Mutating a nanobody against ribosomal protein S17e

The target is S17e, a protein of the small ribosomal subunit, from the archaeal group Nitrososphaerota. The site spans a loop and the face of a nearby helix, with an acidic tail beyond. Every effect on binding here is a computational judgment, drawn from how a structure predictor rates the interface, and neither structures nor outcomes are measured.

The target sequence: MNRIKRISTELLQKYPDRFGLEFDANKKALNDLAVVRSKVLRNELAGYITAHLRKQEAQAKASMAAAAGETEEEQESEEEAEE

The starting nanobody: QVQLQESGGGLVQAGGSLRLSCAASGRTSSISYVGWFRQAPGKEREFVAAINWSGNISYDADSVKGRFAISRDNAKNTVYLQMNSLKPEDTAVYYCAAMVKVYEGGRTRIEFYWGQGTQVTVSS

Computed backbone of the complex, before any changes:
Amino acid sequence: MNRIKRISTELLQKYPDRFGLEFDANKKALNDLAVVRSKVLRNELAGYITAHLRKQEAQAKASMAAAAGETEEEQESEEEAEE
Amino acid sequence: QVQLQESGGGLVQAGGSLRLSCAASGRTSSISYVGWFRQAPGKEREFVAAINWSGNISYDADSVKGRFAISRDNAKNTVYLQMNSLKPEDTAVYYCAAMVKVYEGGRTRIEFYWGQGTQVTVSS
């Protein structure tokens, strides 16, 4: 696990409500939290967090759409996200 | 692995409001998103709204946009669906579902865990 992924995961766990889908807002949130002093590292973290959350949302939208329309007798949730 | 319990359903007049709750227990750290779905008799299950488990990123279906709001409470492992301006066509059993990433054999797949449902009936 690289440094950016490790730190981003920790920040999302500790501050789950501070981050969203927009890079500039995430960069501002990192700046306001004052937990990372390097400007370069803050930019890298903001980029990673934004991409991660956007990917998560896209996966959720696809999976939720696939789960809709099923009857109670035909529920299947496995392998919908296999890639 | 994840258990969900819905509450807050009932009978309400058109134009009224209800707030549904979905309390999660078990391996809740594995939840990615929680969604609300609804199913009226004889109809397909319909997506209503979803929110990420570890934040406040949410989205909803066009049919409820501006009327329903999904939210969550970090401390209570609970997701809420605030339903306003209710219409008779909102009558359905409402289900919450947890979208869980499962890691097996170096692969990731998606599983859904469903609650039992709560009835919402909107009278005209």
């Amino acid at each position: 696990m690289n440094r950016i992924k490790r730190i981003s995961t920790e920040l999302l766990q500790k501050y789950p409500d501070r981050f969203g889908l927009e890079f500039d807002a995430n960069k501002k949130a990192l700046n306001d939290l004052a937990v990372v002093r390097s400007k370069v590292l803050r930019n890298e973290l903001a980029g990673y967090i934004t991409a991660h959350l956007r990917k998560q949302e896209a996966q959720a939208k696809a999976s939720m759409a696939a789960a809709a329309g099923e009857t109670e007798e035909e529920q299947e949730s496995e392998e919908e996200a296999e890639e | 692995q994840v258990q969900l319990q819905e509450s807050g359903g009932g009978l309400v007049q058109a134009g009224g409001s209800l707030r549904l709750s979905c309390a999660a227990s078990g391996r809740t750290s594995s939840i990615s998103y929680v969604g609300w779905f609804r199913q009226a008799p004889g109809k397909e299950r319909e997506f209503v709204a979803a929110i990420n488990w570890s934040g406040n990123i949410s989205y909803d279906a066009d049919s409820v946009k501006g009327r329903f709001a999904i939210s969550r409470d970090n401390a209570k492992n609970t997701v809420y669906l605030q339903m306003n301006s209710l219409k008779p066509e909102d009558t359905a059993v409402y289900y919450c579902a947890a979208m869980v990433k499962v890691y097996e054999g170096g692969r990731t797949r998606i599983e859904f865990y469903w609650g039992q449902g709560t009835q919402v009936t909107v009278s005209s």

Residues are numbered sequentially along each chain, without an antibody numbering scheme. The nanobody starts with CDR1, CDR3 and several framework residues along the target helix around A60 and M64, and CDR2 beside the target loop around G20. Each trial mutates the current lead, the best design so far, and is compared with it.

Q: Nanobody R107, in CDR3, has no lasting contact with the target. Is predicted binding better after R107W, or not?

A: Not better; about the same. The tryptophan finds no steady partner either, so this position probably lies outside the interface. The starting design remains the current lead.

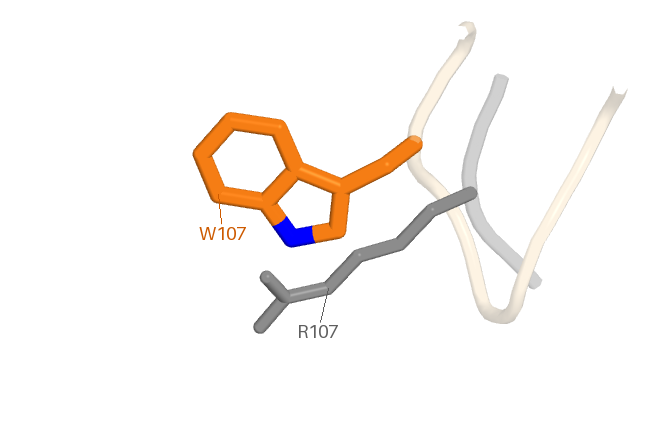
R107W with the old binder overlaid on the new pose, old side chain gray and new orange, and no target residue (blue in the close-ups) near enough to draw. Each close-up shows one of several predicted models, with close polar atoms joined by dashes; only those that persist from model to model count as bonds in the text.

Q: F112, in CDR3, rests against target S63, M64 and A67. Does F112E weaken or strengthen the modelled association?

A: It weakens it greatly, and the variant cannot be placed confidently on the target. A charged carboxylate is probably a poor substitute for a ring covering this largely nonpolar patch.

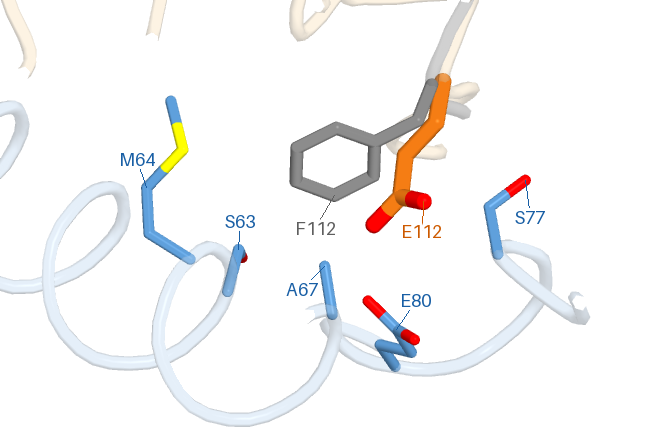
F112E overlaid on the earlier pose, with target S63, M64 and A67.

Q: In CDR2, G55 grazes target P16 and D17, while Y59 hydrogen-bonds to the backbone of target A60 and K61 and leans on K61. Is G55D with Y59T predicted to strengthen or weaken binding?

A: Predicted to weaken it sharply, with no reliable pose. Threonine probably cannot match the tyrosine's reach, and aspartate may be repelled by target D17. Either could be responsible.

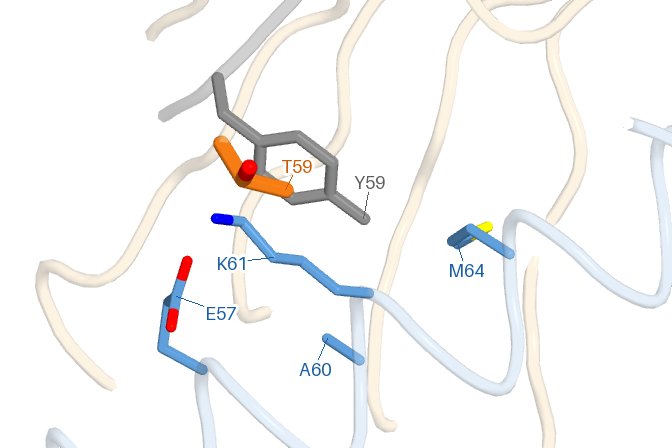
Y59T with target E57, A60, K61 and M64.

Q: In CDR3, R109 has no steady target contact, and F112 covers target S63, M64 and A67. Claim: R109L with F112W makes a better predicted binder. Agree or disagree?

A: Disagree; it is predicted to bind far worse. L109 stays unengaged and W112 covers the same patch, but backbone hydrogen bonds from nanobody R45 to target G69 and from Y59 to target A60 disappear, as does Y33's contact with target E57. The larger ring may nudge the nanobody out of position, though it is not tested alone.

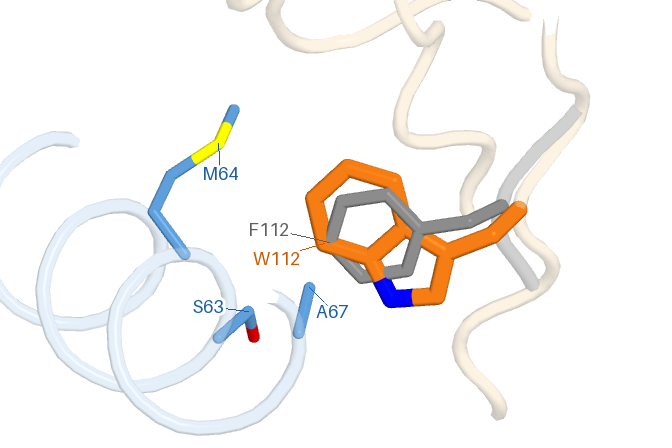
F112W with target S63, M64 and A67, the old binder overlaid on the new pose.

Q: N52, in CDR2, makes no consistent contact with the target. Is predicted binding better after N52V, or not?

A: Not. It is much worse, and no dependable pose emerges. Direct contacts do not explain this. Asparagine's amide may support the shape of CDR2 in a way valine cannot.

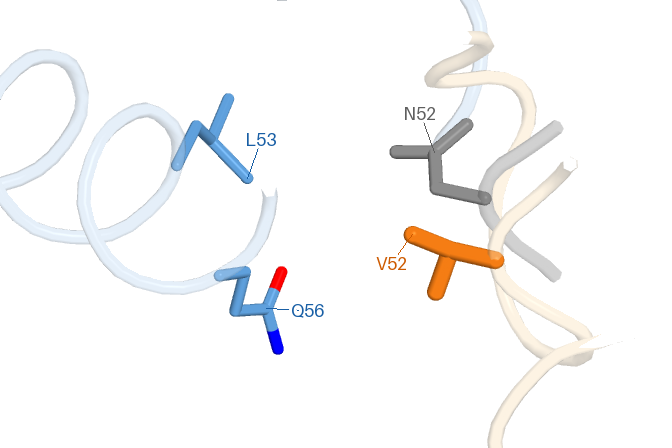
N52V with target L53 and Q56.

Q: Also in CDR2, A50 only brushes target M64, and N52 has no steady partner. Does A50S with N52S weaken or strengthen the modelled association?

A: It weakens it. S50 settles against target M64 and S52 remains unengaged. Nanobody S54 and N56 gain contacts with the target loop, while Y33 loses target E57. Losing the asparagine could again be the problem, but A50S may contribute.

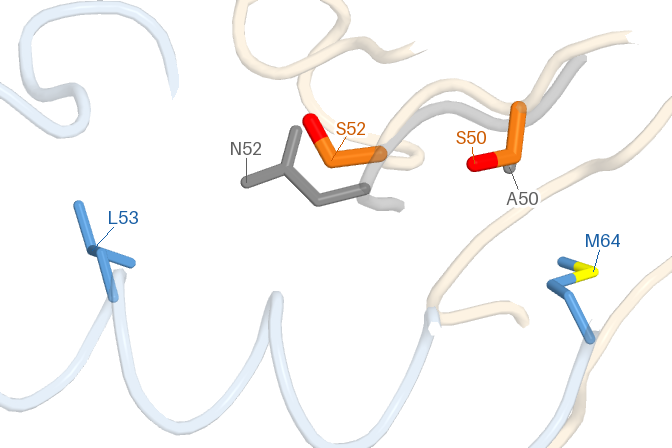
A50S and N52S with target L53 and M64.

Q: G55, in CDR2, lightly touches target P16 and D17. Is G55A predicted to strengthen or weaken binding?

A: Predicted to strengthen it. A55 lies against target L53 and forms a backbone-to-backbone hydrogen bond with target P16. More hydrogen bonds appear nearby, from nanobody N52 to target Q56, and from N56 and R72 to the backbone of target F19 and P16, respectively. The small methyl group probably fills a nonpolar gap and steadies CDR2 against the target loop. G55A is carried forward in the new current lead.

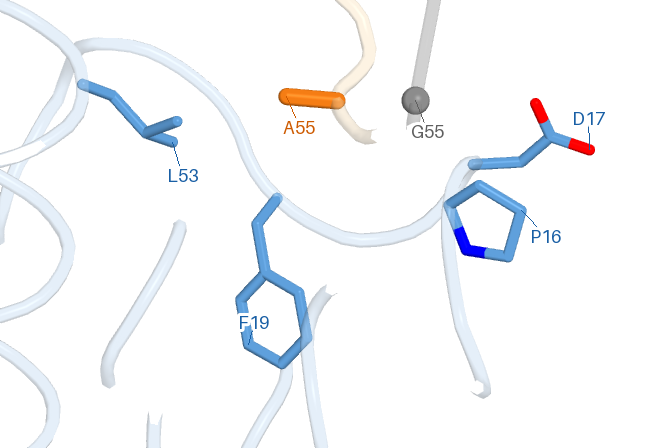
G55A with target P16, D17, F19 and L53.

Q: Y59 now hydrogen-bonds to the backbone of target A60 and leans on K61, while I110, in CDR3, skims target Q59 and S63. Claim: Y59R with I110V makes a better predicted binder. Agree or disagree?

A: Disagree; predicted binding is far worse. R59 keeps contact with target K61 and forms a salt bridge with E57, V110 meets target Q59, and a few contacts appear elsewhere. But position 59 loses its backbone hydrogen bond. An exposed salt bridge may be a poor trade for the tyrosine, though I110V could share the blame.

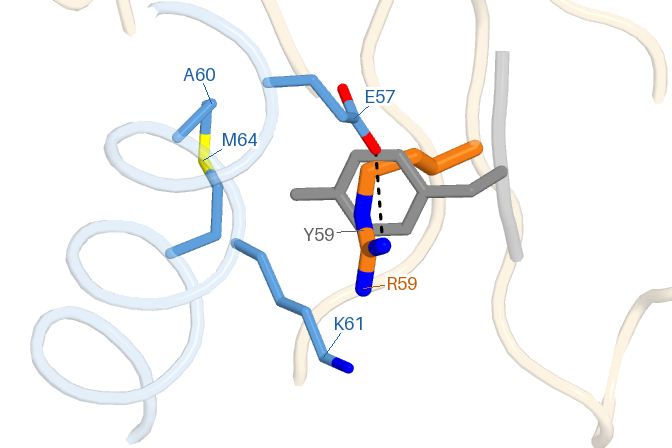
Y59R with target E57, A60, K61 and M64.

Q: In CDR3, Y103 has no lasting target contact, and I110 skims target Q59 and S63. Is predicted binding better after Y103F with I110M, or not?

A: Not better; essentially unchanged. F103 reaches target A81, M110 grazes target S63 and Q75, and nanobody S32 and N56 add contacts. The target's tail is probably flexible, so touching it may earn little. Neither mutation is kept.

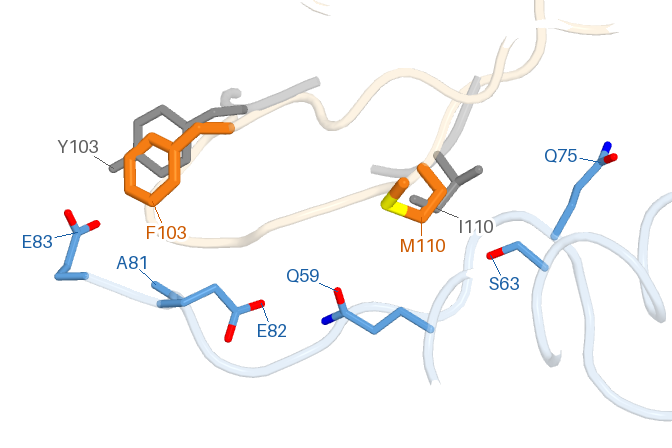
I110M and Y103F with target Q59, S63, Q75 and A81.

Q: In CDR1, Y33 lies across target Q56, E57 and A60, and G35 just reaches target M64. Does Y33D with G35V weaken or strengthen the modelled association?

A: It weakens it severely, leaving no trustworthy pose. Aspartate replaces a broad ring with a negative charge near target E57, and valine adds bulk near M64. Both are plausible causes.

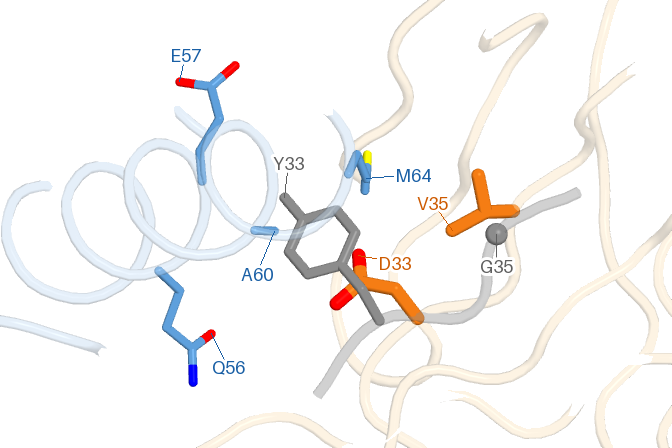
Y33D and G35V with target Q56, E57, A60 and M64.

Q: Y33 covers target Q56, E57 and A60, while T108, in CDR3, brushes target E79. Is Y33W with T108Y predicted to strengthen or weaken binding?

A: Predicted to weaken it greatly. W33 keeps target E57 and A60 but loses Q56, Y108 finds no steady partner, and nanobody R72 no longer rests on target P16. The differently shaped ring at 33 is the likelier cause, though the pairing leaves that open.

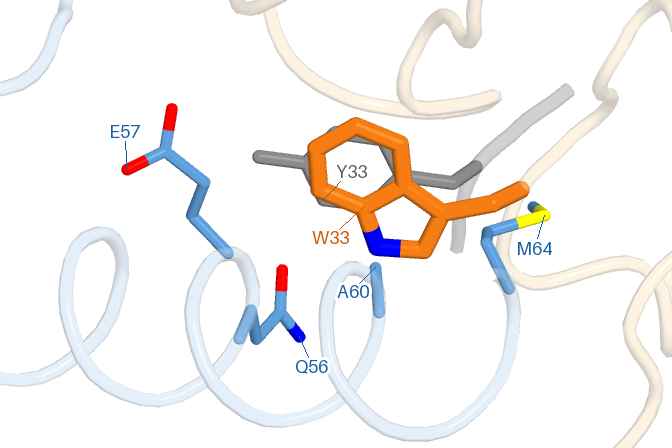
Y33W with target Q56, E57, A60 and M64.

Q: G35 makes only glancing contact with target M64. Claim: G35E alone makes a better predicted binder. Agree or disagree?

A: Disagree; it is predicted to bind far worse, and its placement is uncertain. Glycine probably leaves room for the target's methionine, whereas glutamate would crowd that space and bury a charge.

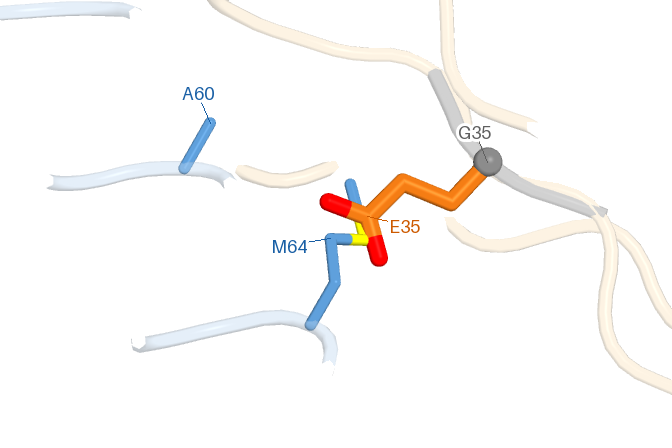
G35E overlaid on the earlier pose, with target A60 and M64.

Q: Y33 sits against target Q56, E57 and A60. Is predicted binding better after Y33R alone, or not?

A: Not. It is far worse, with no convincing pose. Arginine could in principle pair with target E57, but the helix seems to need the tyrosine's particular shape more than an opposite charge.

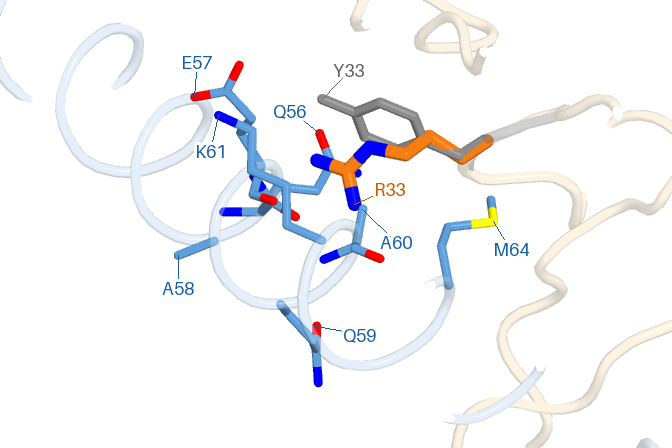
Y33R overlaid on the earlier pose, with target Q56, E57 and A60.

Q: Y59 hydrogen-bonds to target A60's backbone and rests on K61, while R109 has no steady partner. Does Y59E with R109F weaken or strengthen the modelled association?

A: It weakens it. E59 forms a salt bridge with target K61 but sits near the like-charged E57 and lacks the backbone hydrogen bond. F109 only grazes target E76, and nanobody M99 loses target M64. Neither charge at 59 seems to replace tyrosine, although both come with a second mutation.

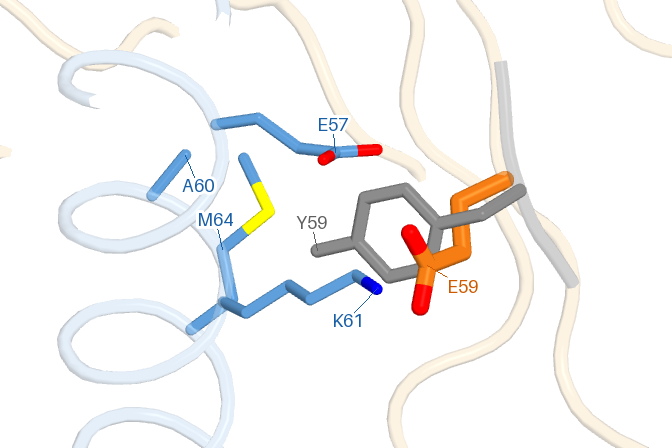
Y59E with target E57, A60, K61 and M64.

Q: In CDR3, T108 brushes target E79, and I110 skims target Q59 and S63. Is T108S with I110T predicted to strengthen or weaken binding?

A: Neither; predicted binding stays about the same. S108 lightly touches target E79, E80 and A81, and T110 does likewise with target S63, E76 and S77. Exchanging such marginal contacts appears to matter little, and the current lead stands.

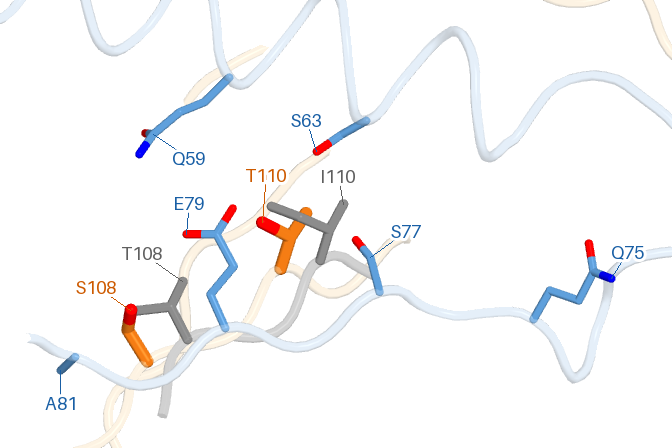
T108S and I110T with target Q59, S63, S77, E79 and A81.

Q: G35 just reaches target M64, and T108 just reaches target E79. Claim: G35N with T108H makes a better predicted binder. Agree or disagree?

A: Disagree; predicted binding is worse. N35 presses against target M64, H108 has no steady contact, and the pose shifts. M64 gains nanobody Y33 and A50 as neighbors but loses F37 and F112. A side chain at 35 plausibly displaces the methionine from its aromatic partners, though T108H is not ruled out.

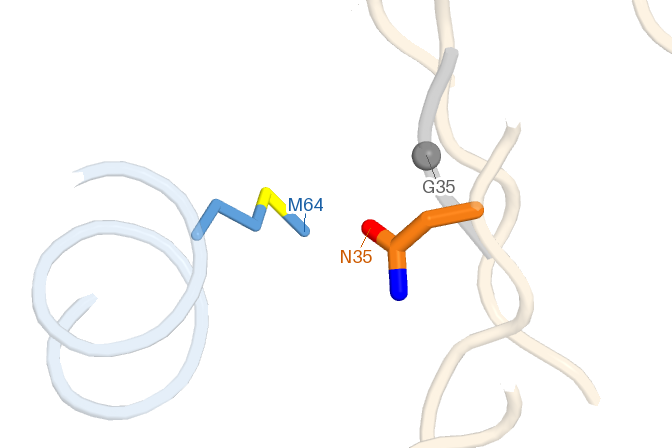
G35N with target M64.

Q: S32, in CDR1, grazes target Q56, and N56, in CDR2, shares a backbone-to-backbone hydrogen bond with target F19. Is predicted binding better after S32A with N56T, or not?

A: Better, yes. A32 still only grazes target Q56. T56 keeps the backbone bond, adds a side-chain hydrogen bond to target F19's backbone and rests against D17, while nanobody N74 meets target P16. Threonine's short, branched side chain probably holds its hydroxyl well placed for the loop, but neither mutation is tested alone. Both join the current lead.

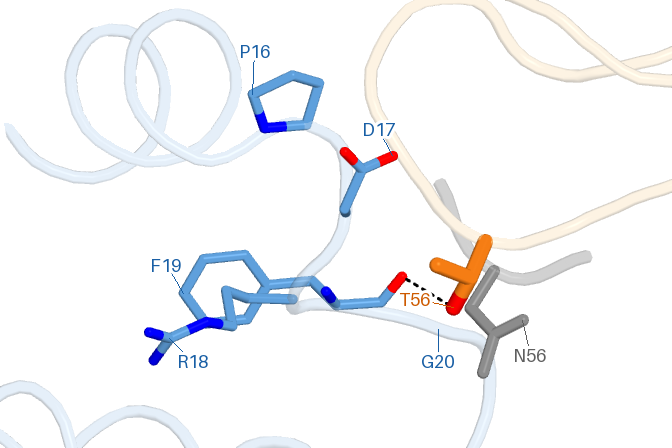
N56T with target P16, D17, R18, F19 and G20.

Q: R109, in CDR3, now lightly touches target E80. Does R109N weaken or strengthen the modelled association?

A: It does neither. N109 has no steady target contact, suggesting that the arginine's brush with the acidic tail adds little. The mutation is not kept.

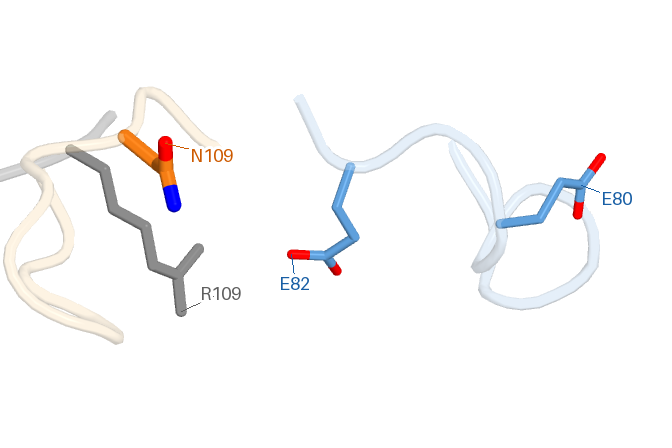
R109N with target E80 and E82.

The best design overall carries S32A, G55A and N56T. It is predicted to bind better than the starting nanobody, with a confidently modelled interface.

Its sequence: QVQLQESGGGLVQAGGSLRLSCAASGRTSSIAYVGWFRQAPGKEREFVAAINWSATISYDADSVKGRFAISRDNAKNTVYLQMNSLKPEDTAVYYCAAMVKVYEGGRTRIEFYWGQGTQVTVSS

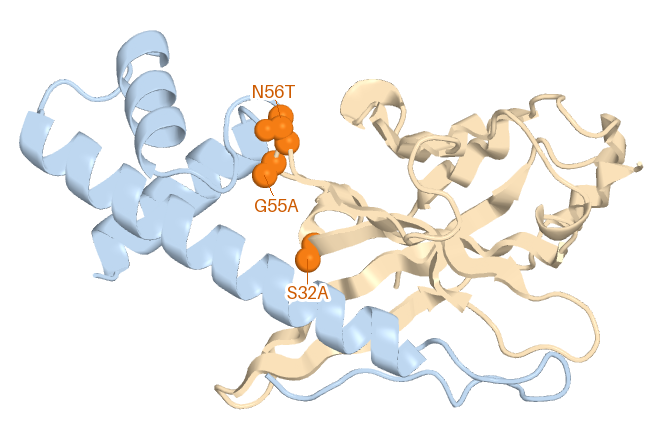
The final complex, target pale blue and nanobody pale orange, with side chains that differ from the start as orange spheres.

Along the target helix, the predictions favor keeping the nanobody's aromatic side chains: Y33 over target Q56, E57 and A60, Y59 at target A60 and K61, and F112 over target S63, M64 and A67. Framework F37 and F47 also surround target M64, though neither is tested. Glycine is preferred at nanobody position 35, probably to leave room for that methionine.

At the target loop, they favor compact CDR2 residues and hydrogen bonds to the target backbone: alanine at 55, against target P16 and L53, and probably threonine at 56, against target F19. Asparagine at 52, which bonds to target Q56 in the final design, is worth keeping, and the untested R72 supplies a salt bridge to target D17.

The predictions argue against swapping the interface aromatics for charges or tryptophan, even where a salt bridge forms, and against adding bulk at 35. Nanobody positions 103 and 107 to 110 tolerate some substitutions, but light contacts with the target's acidic tail bring no predicted gain.